Q: The target is the ribonuclease E inhibitor RraB from Rhodobacterales: MSWDYEFQKNVTAVTLKELRDSGDLATGAQVTLDLEFLPTDTADADACAKALRTFGYEVEIHEDGMIAASIGNVPLTLEGVWQQEERATKIALDRGYEPDGWGFWEP

The starting binder is a nanobody, numbered sequentially: EVKLVESGGGLVQPGGSLRLSCAASGSISDFNRMGWYRQTPGKQRDLVADIRSDGTTYYGDSVKGRFTISRDNTKNTVYLQMNSLKPEDTAVYYCYGKLPQGFRYWGQGTQVTVSS

The two are predicted to dock like this:
């Protein structure tokens, strides 16, 4: 089965709408976006981290095998967040990692 | 709507202990991971420890052997037992909870100060 990018994008769109409706997003907010990935049976942690770093992500490989990738100056819009999610997800899937969502600490 | 509330921070002498608590307003069984980050002034947040829904734990290198994370699903609470505290552990500690393939929620933080 191929990865369902449309479903992933829709989850992100709903999340961003919920954040706006709650009043938590300021107009024009930018954040350091944290993307998280979990290993599958085919995971290659070093290859995944190297590829993500090449695209400008700051990467941590956790002892339990999770990879966390961060990138600054991301607008909290569907376009801004999805651009990073889609790119990082494609890189990670090619190296045996599946996306497990995203976050930020401050808008 | 999910809210996370930290407690248990404070001032402690080197070698002392503190226990942090993080209470969630929703069911913590919905999170695939819950845990703690910490931040010292002028530095990035570091992952201190987390615990997965299956009970698997992770600890950062600087806290292994000194800190223990646990959770109580019936109280919707995650705990961080911090022993043998050092001045380097001084930071604001943030609780977080992460939905599967979803958003990572965080609390407002609680200050831990380790000083004579």
């Amino acid at each position: 089965m191929s990865w369902d990018y449309e479903f992933q994008k829709n989850v992100t769109a709903v999340t961003l709408k919920e954040l706006r409706d709650s009043g938590d997003l300021a107009t024009g907010a930018q954040v350091t976006l944290d993307l998280e990935f979990l290993p599958t049976d085919t995971a290659d942690a070093d290859a995944c981290a190297k590829a993500l770093r090449t695209f400008g992500y700051e990467v941590e490989i956790h002892e339990d095998g999770m990879i966390a990738a961060s990138i600054g100056n991301v607008p909290l819009t569907l376009e801004g967040v999805w651009q990073q999610e889609e790119r990082a997800t494609k890189i990670a899937l090619d190296r045996g990692y599946e996306p497990d969502g995203w976050g930020f600490w401050e808008p | 709507e999910v809210k996370l509330v930290e407690s248990g921070g404070g001032l402690v002498q080197p070698g002392g202990s503190l226990r942090l608590s993080c209470a969630a307003s929703g069911s913590i069984s919905d999170f695939n991971r819950m845990g703690w980050y910490r931040q010292t002034p002028g530095k990035q947040r570091d992952l201190v420890a987390d615990i997965r829904s299956d009970g698997t734990t992770y600890y950062g290198d600087s806290v292994k052997g000194r800190f223990t994370i646990s959770r109580d699903n019936t109280k919707n609470t995650v705990y961080l037992q911090m022993n043998s505290l050092k001045p380097e552990d001084t930071a604001v500690y943030y609780c977080y909870g992460k939905l599967p393939q979803g958003f990572r929620y965080w609390g407002q933080g609680t200050q831990v100060t380790v000083s004579s």

A: All structures and outcomes here are model predictions, so experiments might show something different.

Q: Should the nanobody with Arg33→Ile and Tyr58→Arg be considered a gain-of-binding mutant?

A: No, it is predicted to lose binding heavily. In the starting design, our incumbent, CDR1's Arg33 forms a salt bridge with target Glu36, and CDR2's Tyr58 rests against target Glu63. The mutant cannot be placed reliably, so its contacts are unknown.

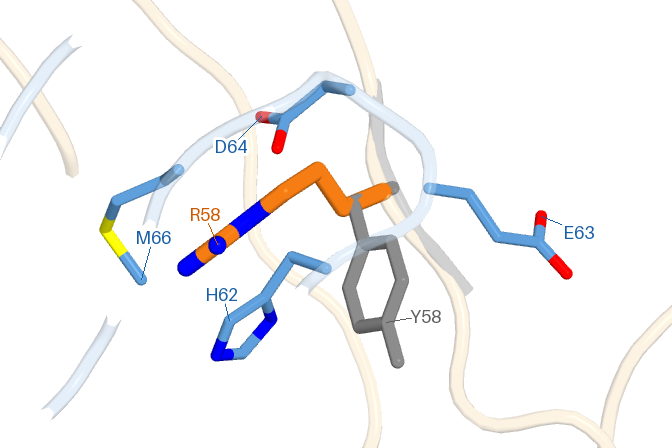
Tyr58→Arg near target Glu63 and Asp64, with the old side chain gray, the new one orange and target residues blue. Each close-up shows one of several predicted models, with close polar atoms joined by dashes; a bond that most other predictions lack is treated as absent in the text.

Q: True or false: with Arg33→Met alone, the nanobody no longer binds as well as the incumbent.

A: True, predicted binding is far weaker, with no dependable pose. Methionine is long and flexible but uncharged, which suggests that this acidic surface needs arginine's positive charge.

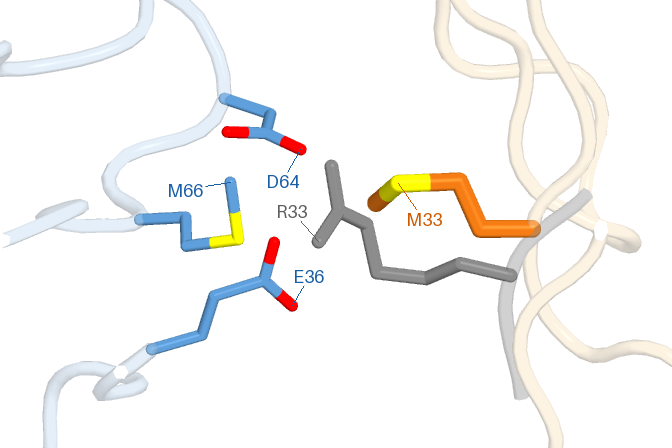
Arg33→Met near target Glu36, Asp64 and Met66.

Q: True or false: Asn32→His with Arg104→Leu strengthens binding.

A: False; computed binding gets much weaker. Asn32 hydrogen-bonds to target Asp100, while CDR3's Arg104 pairs with target Asp34 and lies along Gly103 and Trp105. Leucine cannot form that salt bridge, a plausible cause, though no trustworthy complex emerges.

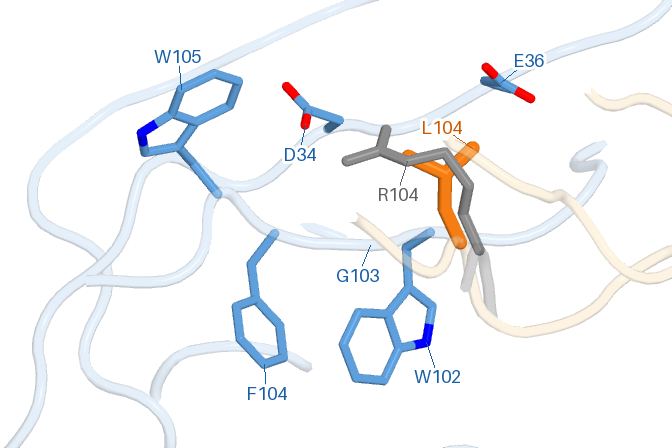
Arg104→Leu near target Asp34, Glu36 and Trp105.

Q: Do Tyr96→Gln and Pro100→Arg make the binder stickier?

A: No, it is modelled as about equally sticky, so neither is kept. In CDR3, Gln96 meets target Trp105 more fully than tyrosine does, and Arg100 forms a salt bridge with target Asp100, which proline only grazes. But the binder shifts, losing Arg33's bridge and some framework contact with target Trp105, perhaps cancelling the gains.

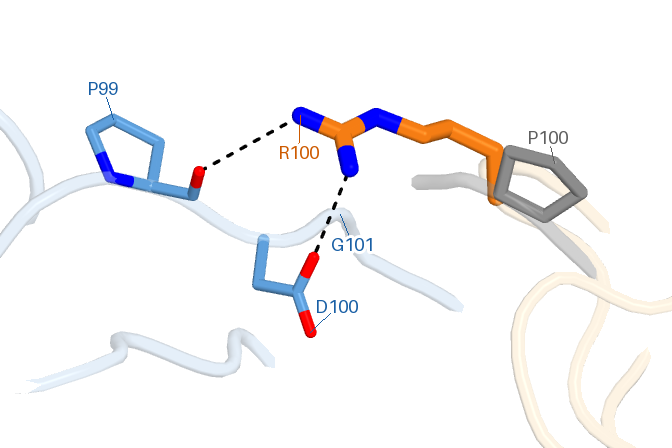
Pro100→Arg near target Pro99, Asp100 and Gly101.

Q: Does the mutant with Tyr59→Val and Phe103→Ser bind less or more avidly than the incumbent?

A: Far less avidly in the prediction, which finds no convincing placement. Tyr59 merely brushes target Glu63, whereas CDR3's Phe103 nestles among target Thr15, Leu19, Trp102 and Phe104. Small, polar serine probably leaves that largely hydrophobic patch unfilled.

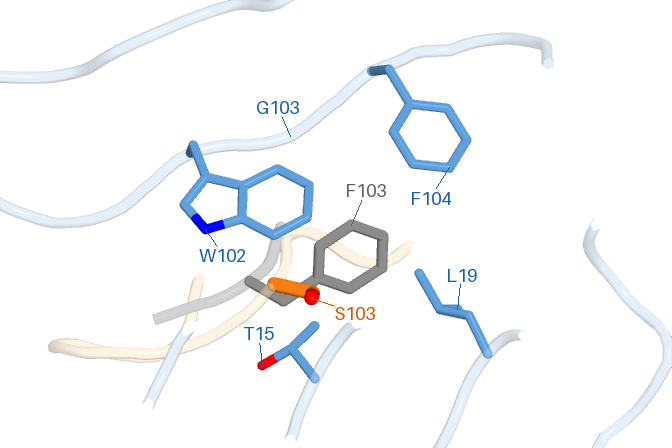
Phe103→Ser near target Thr15, Leu19 and Phe104.

Q: Do Tyr58→Val and Arg104→Gln improve binding?

A: No, they make predicted binding much worse and the pose uncertain. Valine lacks the ring that meets target Glu63, and glutamine lacks the charge that pairs with target Asp34. Either loss could matter.

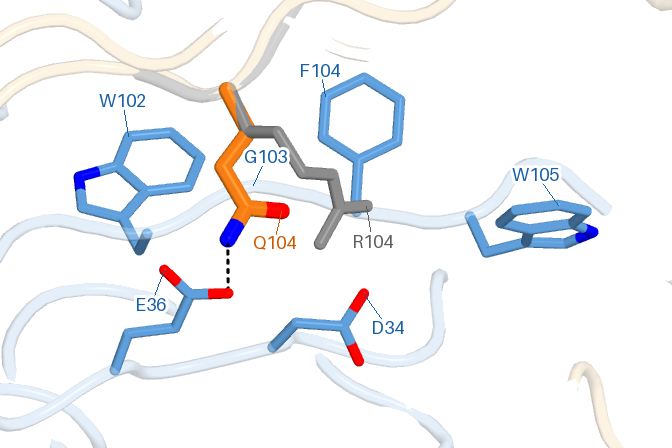
Arg104→Gln near target Asp34, Glu36 and Trp105.

Q: Should Pro100→Arg alone be considered a gain-of-binding mutation?

A: Yes, it gains predicted binding and gives a new incumbent. Arginine turns proline's glancing contact with target Asp100 into a salt bridge and adds a backbone hydrogen bond with target Trp102. Binder Lys98 also pairs with target Glu36. By inference, Tyr96→Gln offsets this benefit in the earlier pair.

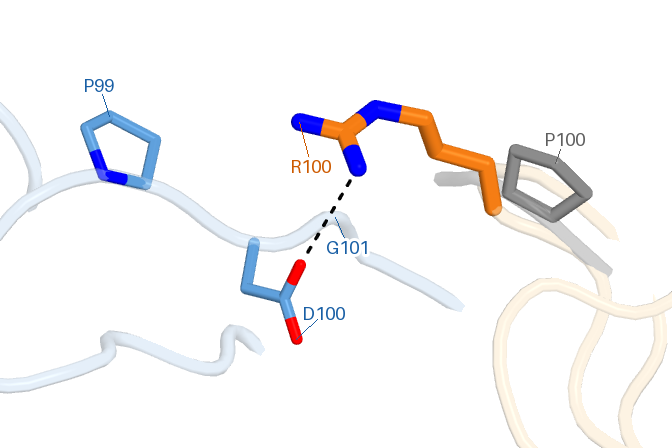
Pro100→Arg beside target Pro99 and Asp100.

Q: True or false: with Arg33→Asn and Arg100→Phe, the nanobody no longer binds as well.

A: True, it is expected to bind far less well. In the incumbent, Arg33 bridges to target Asp64 and Asp100; Asn33 holds no lasting contact. Phe100 still touches target Asp100 but loses the salt bridge. Removing both positive charges likely weakens attraction to these carboxylates.

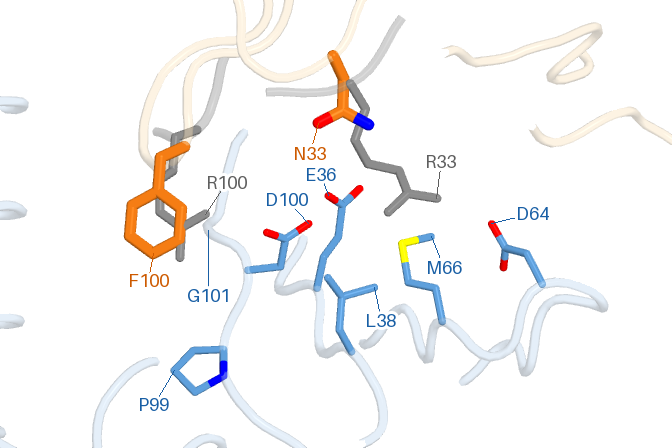
Arg33→Asn and Arg100→Phe near target Glu36, Asp64 and Asp100.

Q: True or false: Gln101→Val strengthens binding.

A: False; modelled binding gets weaker. This CDR3 glutamine hydrogen-bonds to target Gln8 and Trp102, while valine instead leans on target Trp3 and Val11. A short, nonpolar side chain seems a poorer fit here.

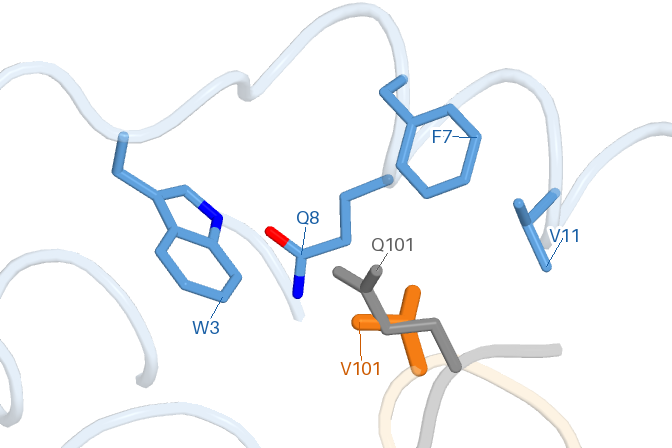
Gln101→Val near target Trp3, Gln8 and Val11.

Q: Do Asn32→Gly and Arg104→Pro make the binder stickier?

A: No, far less sticky by prediction, with no settled pose. Glycine removes the side chain facing target Asp100. Proline cannot keep Arg104's salt bridges to target Asp34 and Glu36 and, lacking an amide hydrogen, may disrupt backbone pairing with target Phe104 and Glu106.

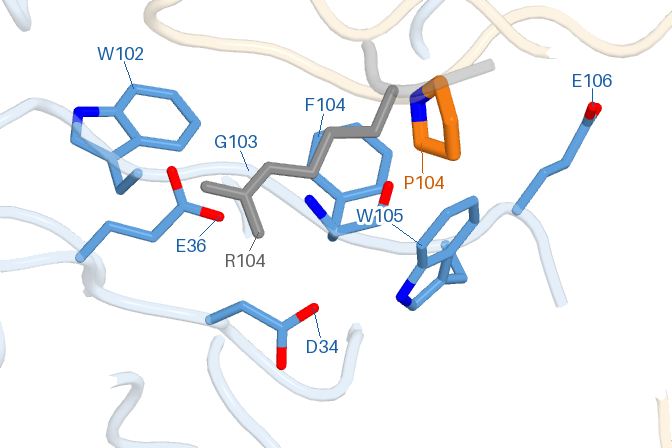
Arg104→Pro near target Asp34, Glu36, Phe104 and Glu106.

Q: Does the Phe103→Asn mutant bind less or more avidly?

A: Much less avidly, as computed. The incumbent's ring contacts target Leu19, Asp24, Phe104 and Glu106, and the mutant has no credible docking. This single change shows that the position matters, probably because a small amide cannot replace a broad hydrophobic surface.

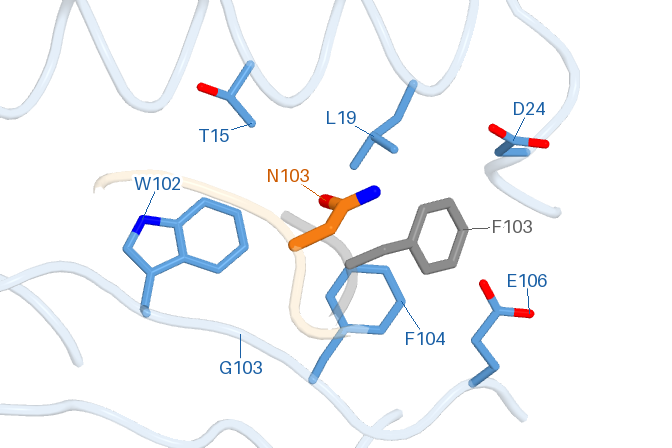
Phe103→Asn near target Leu19, Asp24 and Phe104.

Q: Do Tyr58→His and Gly102→Tyr improve binding?

A: No, predicted binding is far worse. Tyr58 lies against target Asp64, and CDR3's Gly102 makes backbone hydrogen bonds with target Trp102 and Phe104. A bulky ring may crowd that close approach, but the mutant's placement is too uncertain to tell.

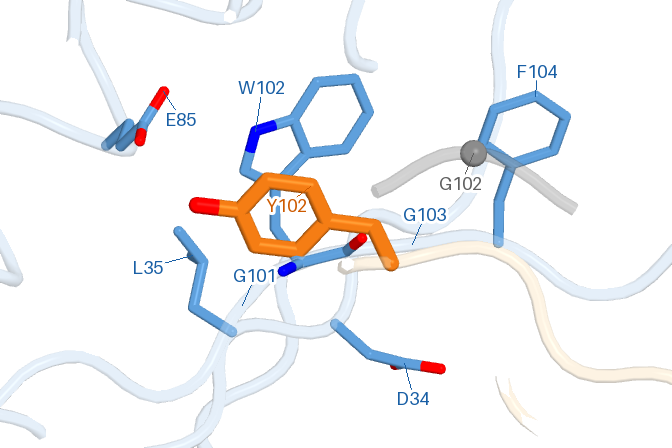
Gly102→Tyr near target Trp102, Gly103 and Phe104.

Q: Does Asn32→Asp with Tyr96→His count as a gain of binding?

A: No, it brings a large predicted loss. Asn32's hydrogen bonds to target Asp100 give way to neighbouring negative charges, which presumably repel. His96 also loses tyrosine's faint contact with target Trp105, so the blame may be shared.

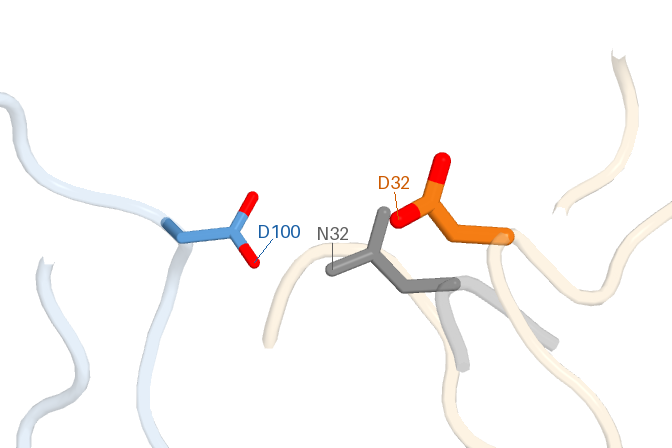
Asn32→Asp beside target Asp100.

Q: True or false: with Asn32→His and Gln101→Arg, the nanobody no longer binds as well as the incumbent.

A: False; it is predicted to bind better, and both mutations carry forward. His32 keeps a hydrogen bond to target Asp100 and also presses against it. Arg101 gives up glutamine's hydrogen bonds but lies along target Val11 and Trp102. Added packing or positive charge may help, though neither mutation is isolated.

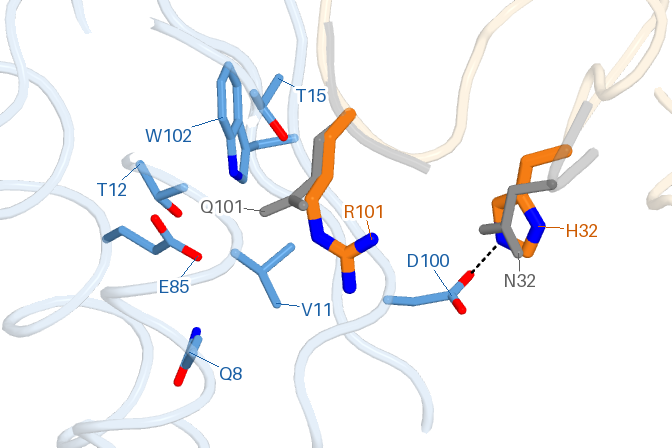
Asn32→His and Gln101→Arg near target Val11, Asp100 and Trp102.

Q: True or false: Arg101→Lys with Phe103→Ser strengthens binding.

A: False; computed binding falls sharply, leaving no reliable complex. Lysine preserves the charge, while serine removes the ring touching target Leu19 and Phe104. Given the Phe103→Asn result, serine is the likelier cause.

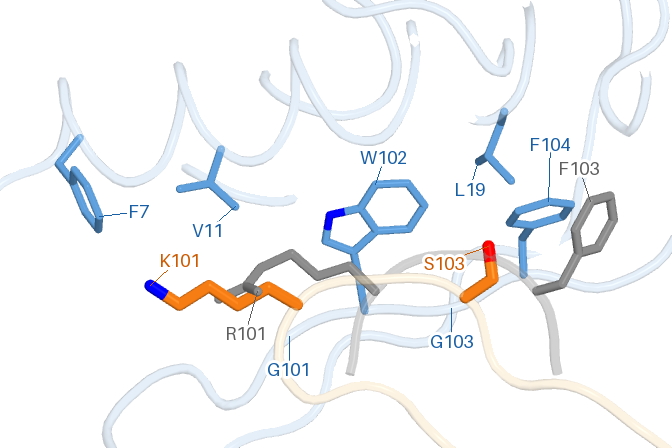
Arg101→Lys and Phe103→Ser near target Val11, Leu19 and Phe104.

Q: Do Arg101→Pro and Phe103→Leu make the binder stickier?

A: No, it is predicted to be much less sticky, and its pose is unresolved. Proline may distort CDR3 beside target Trp102, or leucine may cover target Leu19 and Phe104 poorly. Whether leucine alone would do remains open.

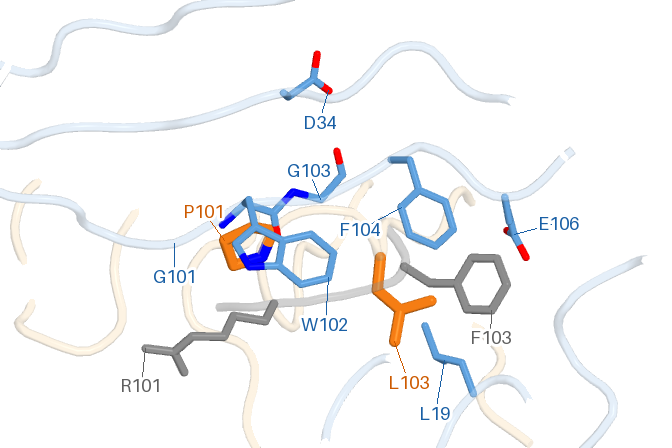
Arg101→Pro and Phe103→Leu near target Leu19, Trp102 and Phe104.

Q: With Thr57→Arg and Tyr96→Val, does the nanobody bind less or more avidly?

A: About equally avidly in the model, so the incumbent stays. CDR2's Arg57 just reaches target Asp64, where threonine has no stable contact, and Val96 meets target Trp105 as tyrosine does. Packing grows elsewhere, but Arg33 loses its bridge to target Asp100.

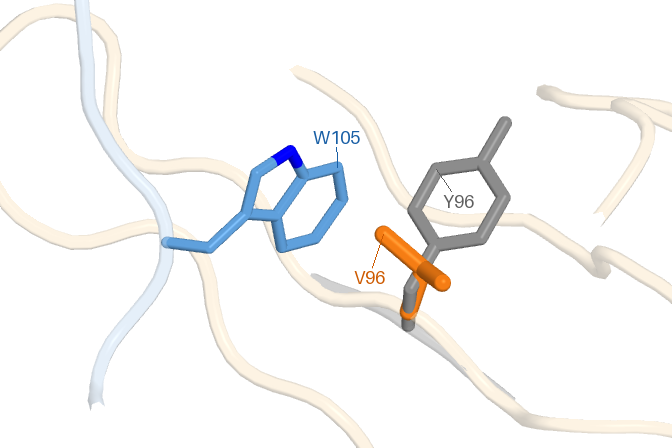
Tyr96→Val beside target Trp105.

Q: Do Tyr58→His and Arg104→Asn improve binding?

A: No, they make modelled binding far worse. In a shifted pose, His58 hydrogen-bonds to target Glu63, which tyrosine simply rests against, and Asn104 hydrogen-bonds to target Glu36. These apparently cannot replace Arg104's salt bridges to target Asp34 and Glu36 and the other lost contacts.

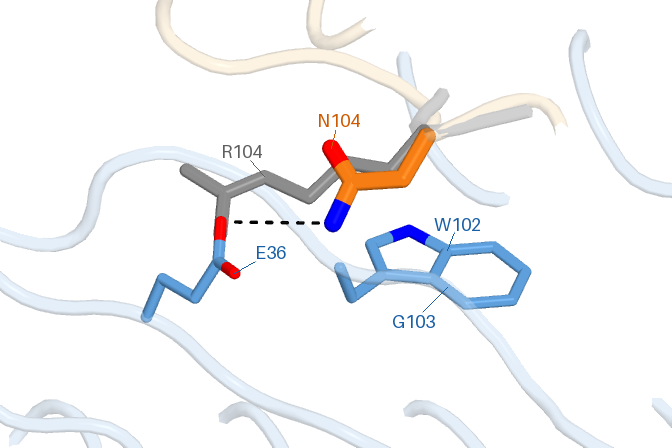
Arg104→Asn near target Glu36, Trp102 and Gly103.

Q: Should Arg52→Tyr with Leu99→Ile be considered a gain-of-binding mutant?

A: Yes, it gains predicted binding and becomes the incumbent. CDR2's Arg52 only skims target Leu38 and Asp100, whereas tyrosine sits against target Asp64 and hydrogen-bonds to it. CDR3 position 99 stays marginal. The binder shifts, bringing framework Tyr37 and Arg45 onto target Trp105 while Arg33 releases target Asp100. Tyrosine looks the likelier contributor, but the mutations come together.

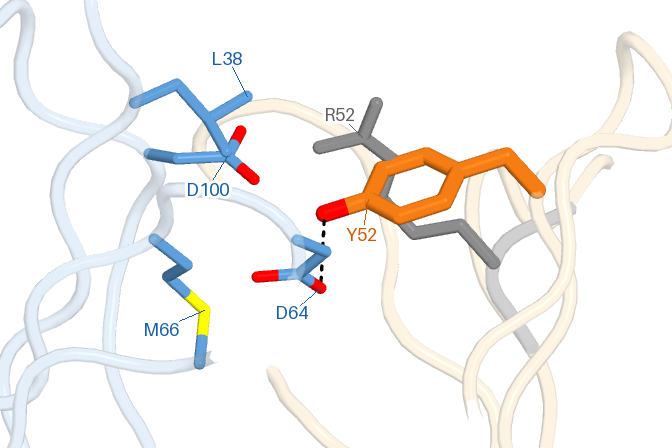
Arg52→Tyr near target Leu38, Asp64 and Met66.

Q: Which design is best overall?

A: The one carrying Asn32→His, Arg52→Tyr, Leu99→Ile, Pro100→Arg and Gln101→Arg, with a confidently modelled interface and far better predicted binding than the start: EVKLVESGGGLVQPGGSLRLSCAASGSISDFHRMGWYRQTPGKQRDLVADIYSDGTTYYGDSVKGRFTISRDNTKNTVYLQMNSLKPEDTAVYYCYGKIRRGFRYWGQGTQVTVSS

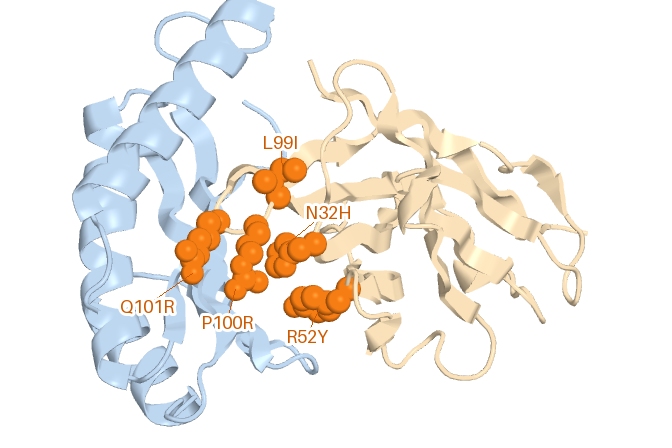
The final complex, with the target pale blue, the binder pale orange and the changed side chains as orange spheres.

Q: What does this target want from a binder?

A: The predictions favor positive charge facing its acidic strands: binder Arg33 and Arg104 at target Glu36 and Asp34, and binder Lys98 at target Asp100. Binder Arg100 also helps when introduced, although its salt bridge does not appear in the final pose.

They favor a CDR3 that pairs with the target's backbone, keeping Gly102 small, Phe103 large and hydrophobic against target Leu19 and Phe104, and position 101 long and polar. Around this core, hydrogen-bonding His32 and Tyr52 suit the target's aspartates, while the framework cradles target Trp105.

They disfavor neutralizing binder Arg33 or Arg104 and putting small polar residues at 103. With less certainty, since these come only in pairs, they also disfavor an acid at binder position 32, proline at 101 and bulk at 102.